# Tuning an antibody against a DUF2442 domain

The target, a DUF2442 domain-containing protein from the Terrabacteria group: MLNFPNVKHVSPLPEQRIEIQYENGETKIFDVSPYIKGSWYGQLANPDIFATVHPAGDTVMWRDGQDIAPHELYELSTPA

The starting antibody Fv: VH: EVQLVQSGPELKKPGASVKVSCKASGYTFTGYGMNWVRQAPGQGLEWMGWINTRTGKPTYADDFKGRFVFSLDTSVSTAYLQISSLKAEDTAVYYCERSVRFDNWGQGTLVTVSS VL: DIQVTQSPSSLSASVGDRVTITCITSTDIRRFLNWYQQKPGKVPKLLISGASNLQPGVPSRFSGSGSGTDFTLTISSLQPEDVATYYCLQSRFLPLTFGQGTKVEIK

Predicted structure:
Amino acid sequence: MLNFPNVKHVSPLPEQRIEIQYENGETKIFDVSPYIKGSWYGQLANPDIFATVHPAGDTVMWRDGQDIAPHELYELSTPA
Amino acid sequence: EVQLVQSGPELKKPGASVKVSCKASGYTFTGYGMNWVRQAPGQGLEWMGWINTRTGKPTYADDFKGRFVFSLDTSVSTAYLQISSLKAEDTAVYYCERSVRFDNWGQGTLVTVSS
Amino acid sequence: DIQVTQSPSSLSASVGDRVTITCITSTDIRRFLNWYQQKPGKVPKLLISGASNLQPGVPSRFSGSGSGTDFTLTISSLQPEDVATYYCLQSRFLPLTFGQGTKVEIK
Repeated sequence: MLNFPNVKHVSPLPEQRIEIQYENGETKIFDVSPYIKGSWYGQLANPDIFATVHPAGDTVMWRDGQDIAPHELYELSTPA
Repeated sequence: EVQLVQSGPELKKPGASVKVSCKASGYTFTGYGMNWVRQAPGQGLEWMGWINTRTGKPTYADDFKGRFVFSLDTSVSTAYLQISSLKAEDTAVYYCERSVRFDNWGQGTLVTVSS
Repeated sequence: DIQVTQSPSSLSASVGDRVTITCITSTDIRRFLNWYQQKPGKVPKLLISGASNLQPGVPSRFSGSGSGTDFTLTISSLQPEDVATYYCLQSRFLPLTFGQGTKVEIK
């Protein structure tokens, strides 16, 4: 069983990206743009909604409950 | 439109190898991971693992460490599952599936292993 | 590995009945629980992601609830086209784990 670190802070970046500070000391950048499709995740294209990103344990979440699977967030992100 | 198109059915003898392909279109291939899911006849769904399409790093569930190998060719947006030293119990439909947050499955590839 | 116990393994109900399927996980998975429908001979179809988020095109008679370790898929009024096997999937921890499935039939 693989556990992923908790998110300490998350900030929106230009071009539909987020900067993630993990509690293990890593800072990583995740490109959200591939996820911003369809009726549910497509709402994140609105900058006001995108800016609502916040830590949610081992992942991040937006205002209406959109989130990313913890392994996808951690492994698909790149070192800052 | 997102599509995952898998290679056709395979009939193999025990001890042979098979390579199943999953060609993706309609999205940025390296922006999502690719999952592989097995379903033996009359059985449930079984997560085999996933491959990070940006780095090529695979992660396997314990039962699939060994004879099962995930790989990529990003130049043609294709993920591969190779099974070596085939056994009768490998007979199953094998699915590729993009990200657990989206409903994008390949059509499945039936691999039949019989004497 | 996270155990995902799905119940019942099968059920038979009449058209119009309320059907409830449960998944219980061995560890807190928050809301990282998907529900899938698989009709005979077809590929699985995602019905609900994140415990309760109904996917586009899925009839509103389907709903999901729960968080933590206890999750429920509800079909408010069973229809003939709902004959299928239903699976839950936890996606908080690797390896991802499916429940063993629930086969739903019409009496």

The site includes a stretch from Pro34 to Tyr41, the acidic loop residues Asp58 and Asp67, and a helix bearing His71, Glu72 and Glu75. At the outset, the heavy chain covers Pro34, Tyr35 and much of that helix, while the light chain reaches Trp40, Asp58, His71 and the N-terminus.

Antibody residues carry H: or L: and are numbered sequentially along each chain; target residues have no prefix. Each round alters the incumbent, the best design so far, and is compared with it. All structures and binding effects here are computed, and none has been tested experimentally.

## 1. What does glutamate do in place of L:Leu94?

Prediction: The design ranks worse, and the starting antibody stays.

In CDR-L3, leucine packs against Leu2, Phe4 and His71 and forms a backbone hydrogen bond with Leu2. Glutamate loses hold of Leu2 and brings a negative charge near Glu75. Repulsion between the two acids is a likely cost.

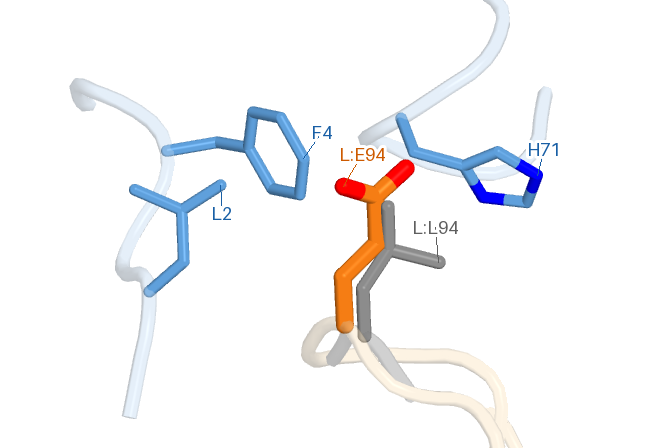
Glutamate in place of L:Leu94 near Leu2, Phe4 and His71, with the old side chain gray, the new one orange and target residues blue. Only one of the repeated predictions is pictured each time, with dashes for its possible hydrogen bonds; the text follows the consensus of the predictions, so the two can differ.

## 2. How does proline fare in place of L:Leu96?

Prediction: Computed binding is essentially unchanged, so the leucine remains.

This CDR-L3 leucine rests against His71, whereas proline makes no lasting contact. Elsewhere, salt bridges to Glu75 and Asp67 disappear while the light chain gains contacts with Lys37, Gly38 and Trp40. These shifts may cancel out.

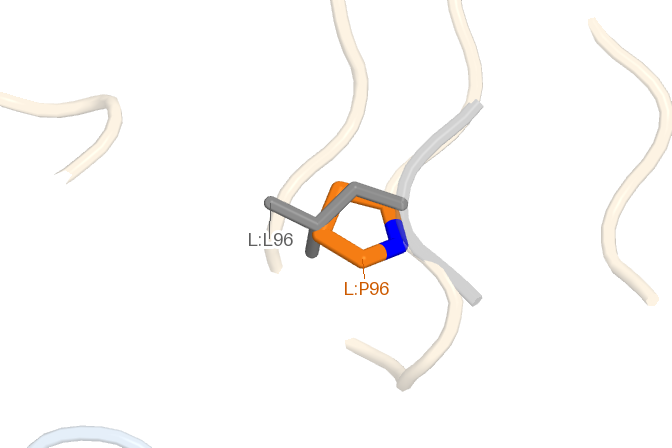
Proline in place of L:Leu96, with the old binder laid onto the new pose and no target residue close enough to draw.

## 3. What about valine in place of L:Phe93?

Prediction: The two designs rank about level, and the incumbent holds.

Phenylalanine, also in CDR-L3, lies against Met1 and Asn3. The smaller valine reaches only Met1, and the L:Arg30 salt bridge to Asp58 drops out. An aromatic ring appears dispensable at this end of the target.

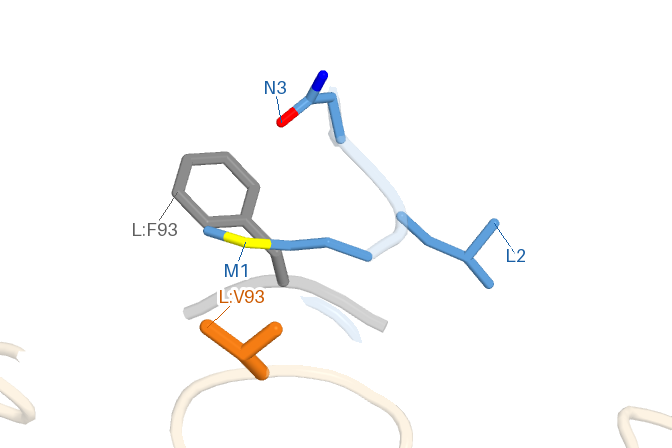
Valine in place of L:Phe93, beside Met1, Leu2 and Asn3.

## 4. What happens with tyrosine in place of H:Phe102?

Prediction: Predicted affinity increases, making this the new incumbent.

In CDR-H3, phenylalanine packs against Tyr35. Tyrosine instead leans on Glu72 and hydrogen-bonds to both His71 and Glu72, while H:Val100 settles against Pro34 and Tyr35. The added hydroxyl probably suits this polar face of the helix, even though H:Arg101 loses its bonds to Tyr41 and Asp67.

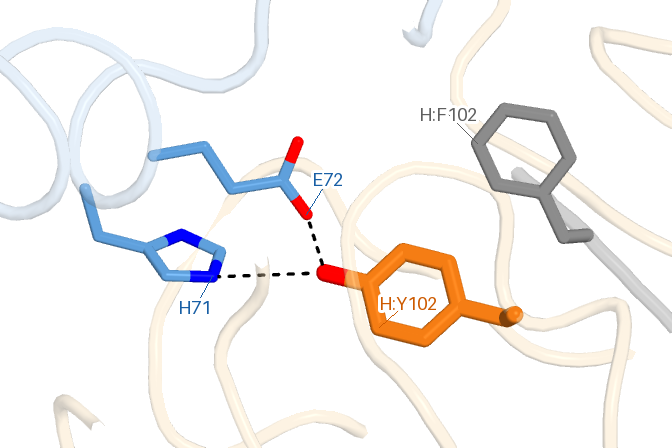
Tyrosine in place of H:Phe102 near His71 and Glu72, with the old binder laid onto the new pose.

## 5. How does asparagine do in place of H:Arg101?

Prediction: The swap is superior by the score and carries forward.

By now this CDR-H3 arginine only grazes Pro34, Tyr35, Lys37 and Tyr41, and asparagine just brushes Lys37. The new contacts come in CDR-L2, where L:Asn53 packs against Gly38 and hydrogen-bonds to the backbone of Lys37 and Ser39. Removing a long, positive side chain near Lys37 may let that loop settle.

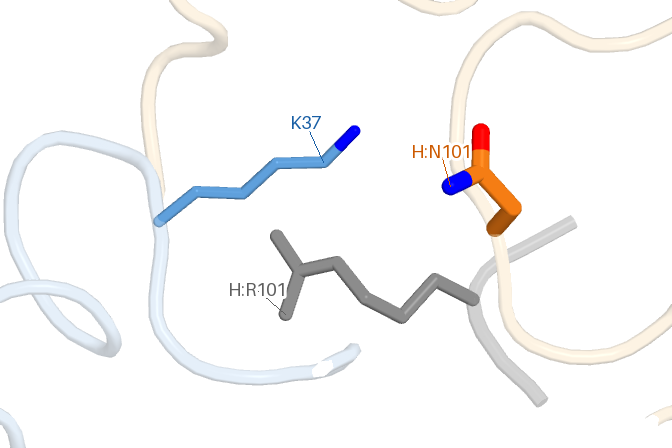
Asparagine in place of H:Arg101 near Lys37, with the old binder laid onto the new pose.

## 6. What comes of threonine in place of L:Ser91?

Prediction: There is no clear change in rank, and the incumbent stays.

Both side chains make only glancing contact with Ala69 and His71 from CDR-L3. The extra methyl group finds no new partner, and H:Trp50 stops packing against His71.

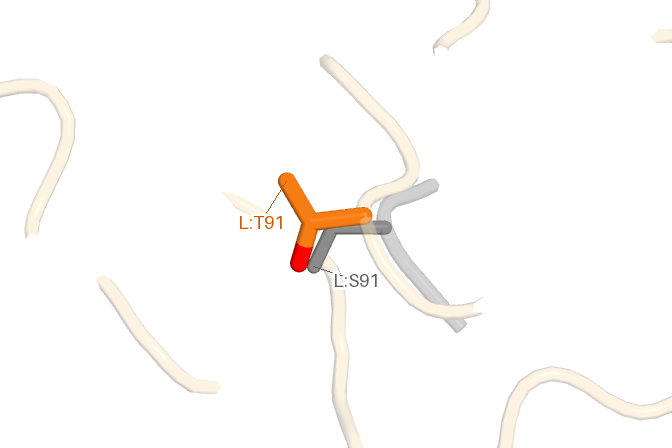
Threonine in place of L:Ser91, with no target residue close enough to draw.

## 7. What about threonine in place of L:Ser91 with serine in place of L:Leu94?

Prediction: Computed binding goes up, and both swaps join the incumbent.

The backbone of L:Thr91 now hydrogen-bonds to His71. Serine gives up leucine's packing against Leu2 and only skims His71. The heavy chain also loses its packing on His71 and its salt bridge to Glu75.

Threonine alone made no difference, so a small, neutral residue at L:94 may let CDR-L3 approach the helix differently. Serine is never tried alone, however, so the gain belongs to the pair.

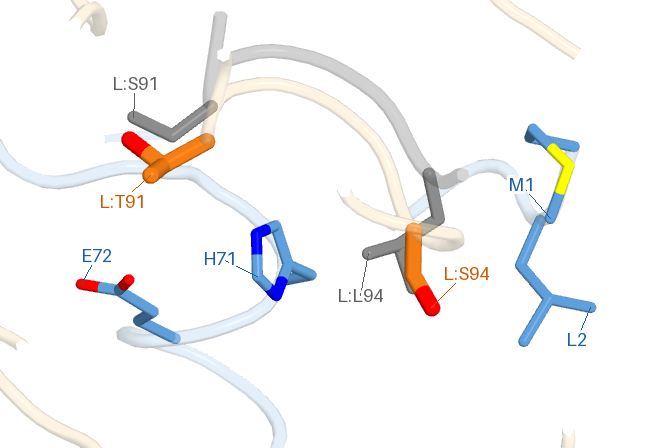
Threonine in place of L:Ser91 and serine in place of L:Leu94, with Met1, Leu2, His71 and Glu72.

## 8. What does arginine do in place of L:Asn53?

Prediction: Predicted affinity decreases sharply, so asparagine stays.

From CDR-L2, the asparagine hydrogen-bonds to the backbone of Lys37, Ser39, Trp40 and Tyr41, and packs against Gly38, Trp40 and Tyr41. Arginine keeps only the aromatic packing, and the salt bridge between H:Asp103 and Lys37 also breaks. A long, charged side chain seems unable to nestle into this loop as the amide does.

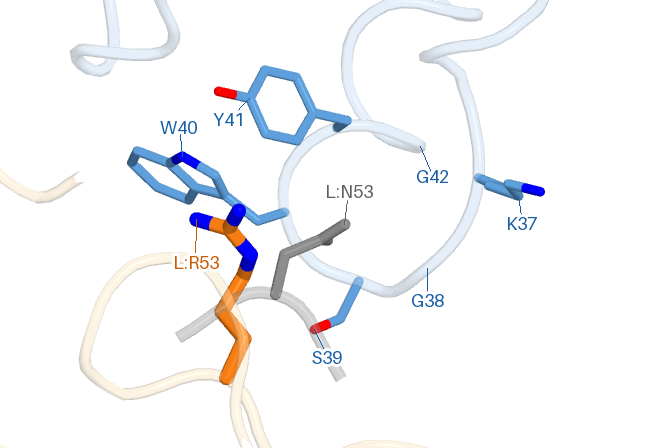
Arginine in place of L:Asn53, beside the stretch from Lys37 to Gly42.

## 9. How does leucine fare in place of H:Val100?

Prediction: The score hardly moves, and valine is retained.

This CDR-H3 valine packs against Pro34 and Tyr35. Leucine keeps both and extends to Phe30 and Leu76. The hydrophobic patch seems to accept either residue, and the wider contact brings no evident reward.

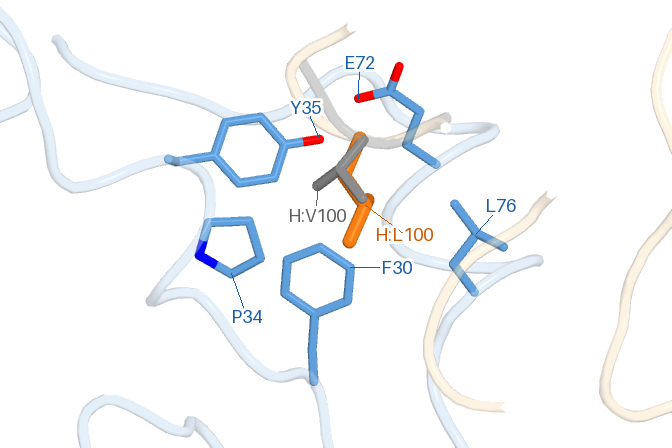
Leucine in place of H:Val100, among Phe30, Pro34, Tyr35, Glu72 and Leu76.

## 10. What happens with leucine in place of H:Asn101?

Prediction: This design is far inferior by the score and is set aside.

In the incumbent, asparagine hydrogen-bonds to the Pro34 backbone and packs against Lys37. Leucine loses that bond and presses on Tyr35 and Lys37, while H:Val100 comes off Pro34. Its branched tip may fit poorly here, though the contacts do not fully explain so large a drop.

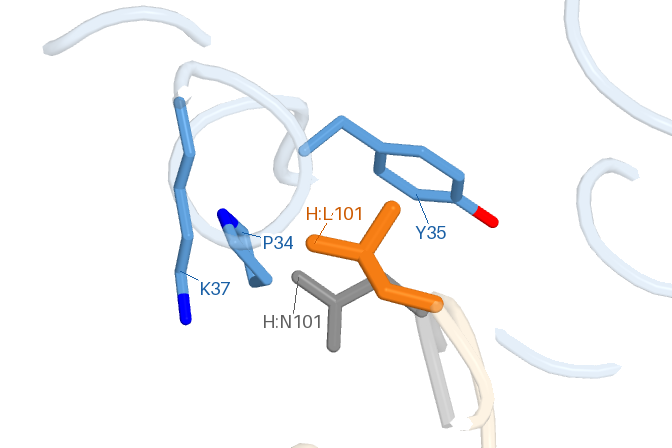
Leucine in place of H:Asn101, near Pro34, Tyr35 and Lys37.

## 11. What comes of arginine in place of L:Leu54?

Prediction: Computed binding holds steady, leaving the incumbent in place.

This CDR-L2 position hydrogen-bonds to Ser39 through its backbone, and arginine preserves that arrangement. Neither side chain engages the target, which probably explains the tolerance.

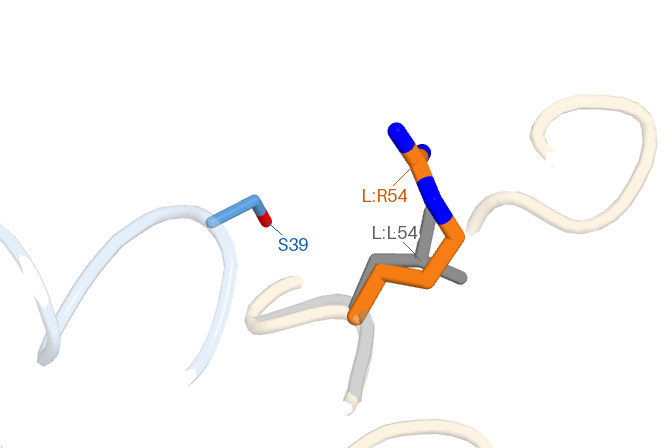
Arginine in place of L:Leu54, next to Ser39.

## 12. How about alanine in place of L:Leu54 with glutamine in place of L:Pro56?

Prediction: The pair ranks worse, and neither swap is kept.

Before the change, L:Leu54 bonds to Ser39 and L:Pro56 packs against Lys37. Neither replacement makes stable contact, and L:Asn53 loses its bond to the Lys37 backbone. CDR-L2 appears to loosen its grip, but the effects of the two swaps cannot be separated.

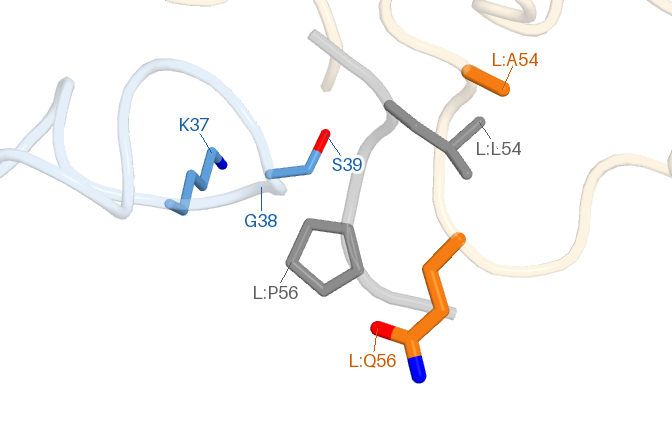
Alanine in place of L:Leu54 and glutamine in place of L:Pro56, with Lys37, Gly38 and Ser39.

## 13. What does glutamine do in place of L:Asn53?

Prediction: It comes out roughly even by the score, so the incumbent continues.

The longer amide still packs against Gly38 and Trp40 and hydrogen-bonds to the backbone of Trp40 and Tyr41. Bonds to Lys37 and Ser39 are lost, while the light chain picks up contacts with Met1, Gly65 and Asp67. Glutamine apparently preserves enough of asparagine's fit.

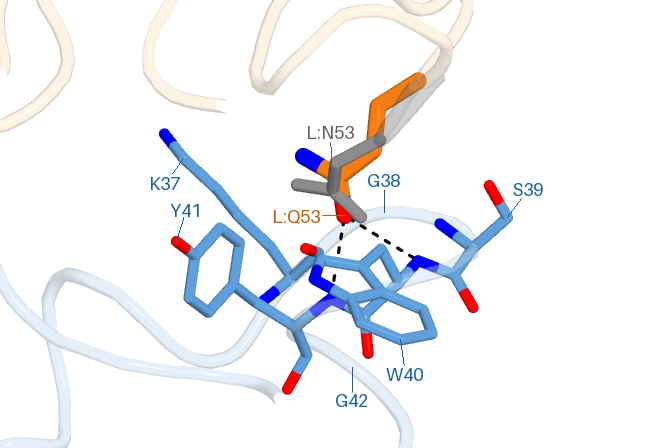
Glutamine in place of L:Asn53, alongside Lys37 through Gly42.

## 14. How does serine do in place of L:Asn53?

Prediction: Computed binding goes down, and the swap is dropped.

Serine keeps the hydrogen bonds to the backbone of Ser39, Trp40 and Tyr41. It loses the bond to Lys37 and the packing against Gly38 and Tyr41. Both amides cover Gly38, while serine and arginine do not, suggesting that shape matters along with hydrogen bonding.

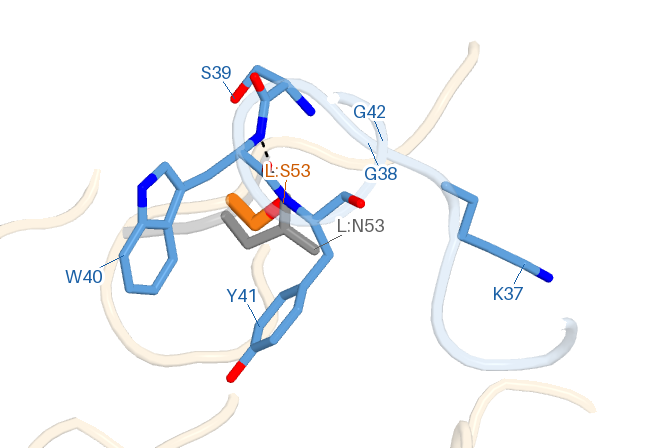
Serine in place of L:Asn53, facing Lys37 through Gly42.

## 15. What about proline in place of H:Asn101?

Prediction: The design ranks better and becomes the incumbent.

Proline gives up asparagine's bond to the Pro34 backbone and its contact with Lys37. It packs directly against Pro34, taking over that contact from H:Val100. Its compact ring may fit where arginine and leucine fit less well, and may also steady CDR-H3. The lost hydrogen bond is thus unlikely to be the whole reason for leucine's result.

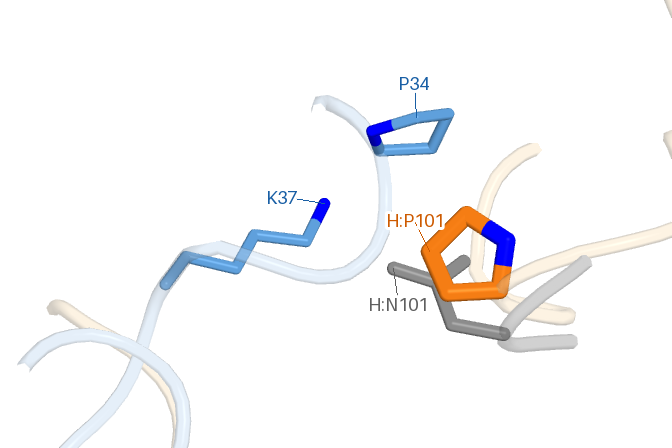
Proline in place of H:Asn101, with Pro34 and Lys37.

## 16. What happens with tyrosine in place of L:Arg30?

Prediction: Predicted affinity decreases steeply, so arginine remains.

From CDR-L1, arginine forms a salt bridge with Asp58, whereas tyrosine only brushes Asp67. That particular bridge also vanishes in some level-ranking designs, all of which keep the arginine. What probably matters is a positive charge facing the acidic patch as a whole.

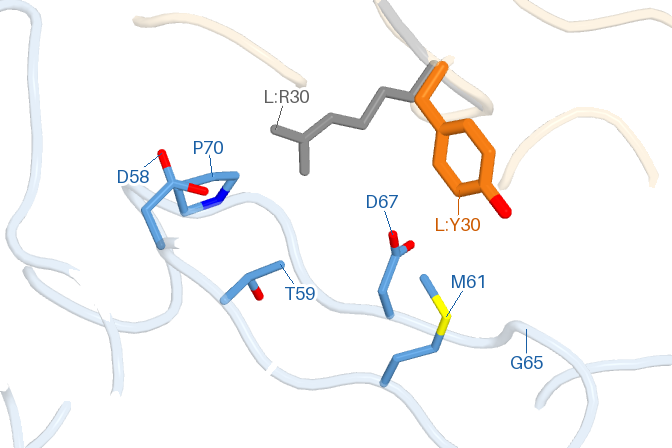
Tyrosine in place of L:Arg30, near Asp58, Thr59, Gly65 and Asp67.

## What this target wants from a binder

The best design overall comes from round 15. It carries H:Pro101, H:Tyr102, L:Thr91 and L:Ser94, ranks far better than the start, and has a confidently predicted interface.

Its sequence: VH: EVQLVQSGPELKKPGASVKVSCKASGYTFTGYGMNWVRQAPGQGLEWMGWINTRTGKPTYADDFKGRFVFSLDTSVSTAYLQISSLKAEDTAVYYCERSVPYDNWGQGTLVTVSS VL: DIQVTQSPSSLSASVGDRVTITCITSTDIRRFLNWYQQKPGKVPKLLISGASNLQPGVPSRFSGSGSGTDFTLTISSLQPEDVATYYCLQTRFSPLTFGQGTKVEIK

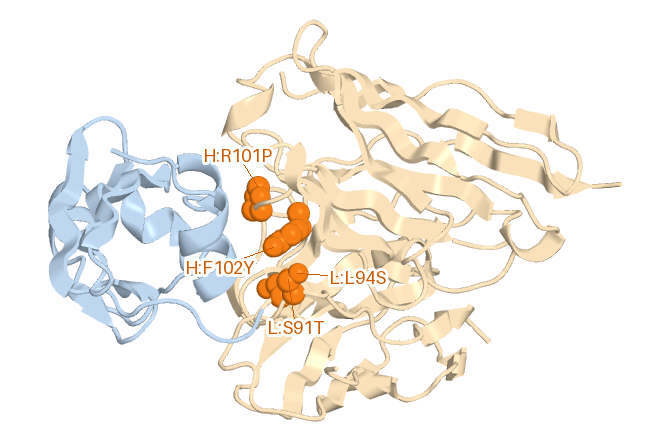
The final complex, with the target pale blue, the binder pale orange and the side chains that differ from the start as orange spheres.

In CDR-H3, the predictions favor a compact proline at H:101 against Pro34 and a tyrosine at H:102 that hydrogen-bonds to Glu72. Valine or leucine at H:100 covers the hydrophobic patch around Tyr35 and Leu76. H:Asp103 pairs with Lys37 and H:Trp50 packs against the helix, though neither is varied here.

In the light chain, they favor an amide at L:53 to fit the backbone from Lys37 to Tyr41, supported by the backbone of L:54 and by L:Pro56. They also favor arginine at L:30 facing Asp58 and Asp67, and the pairing of L:Thr91 with L:Ser94 beside His71.

The modeled results argue against an acid at L:94 near Glu75, arginine or serine at L:53, arginine or leucine at H:101, tyrosine at L:30, and alanine at L:54 combined with glutamine at L:56.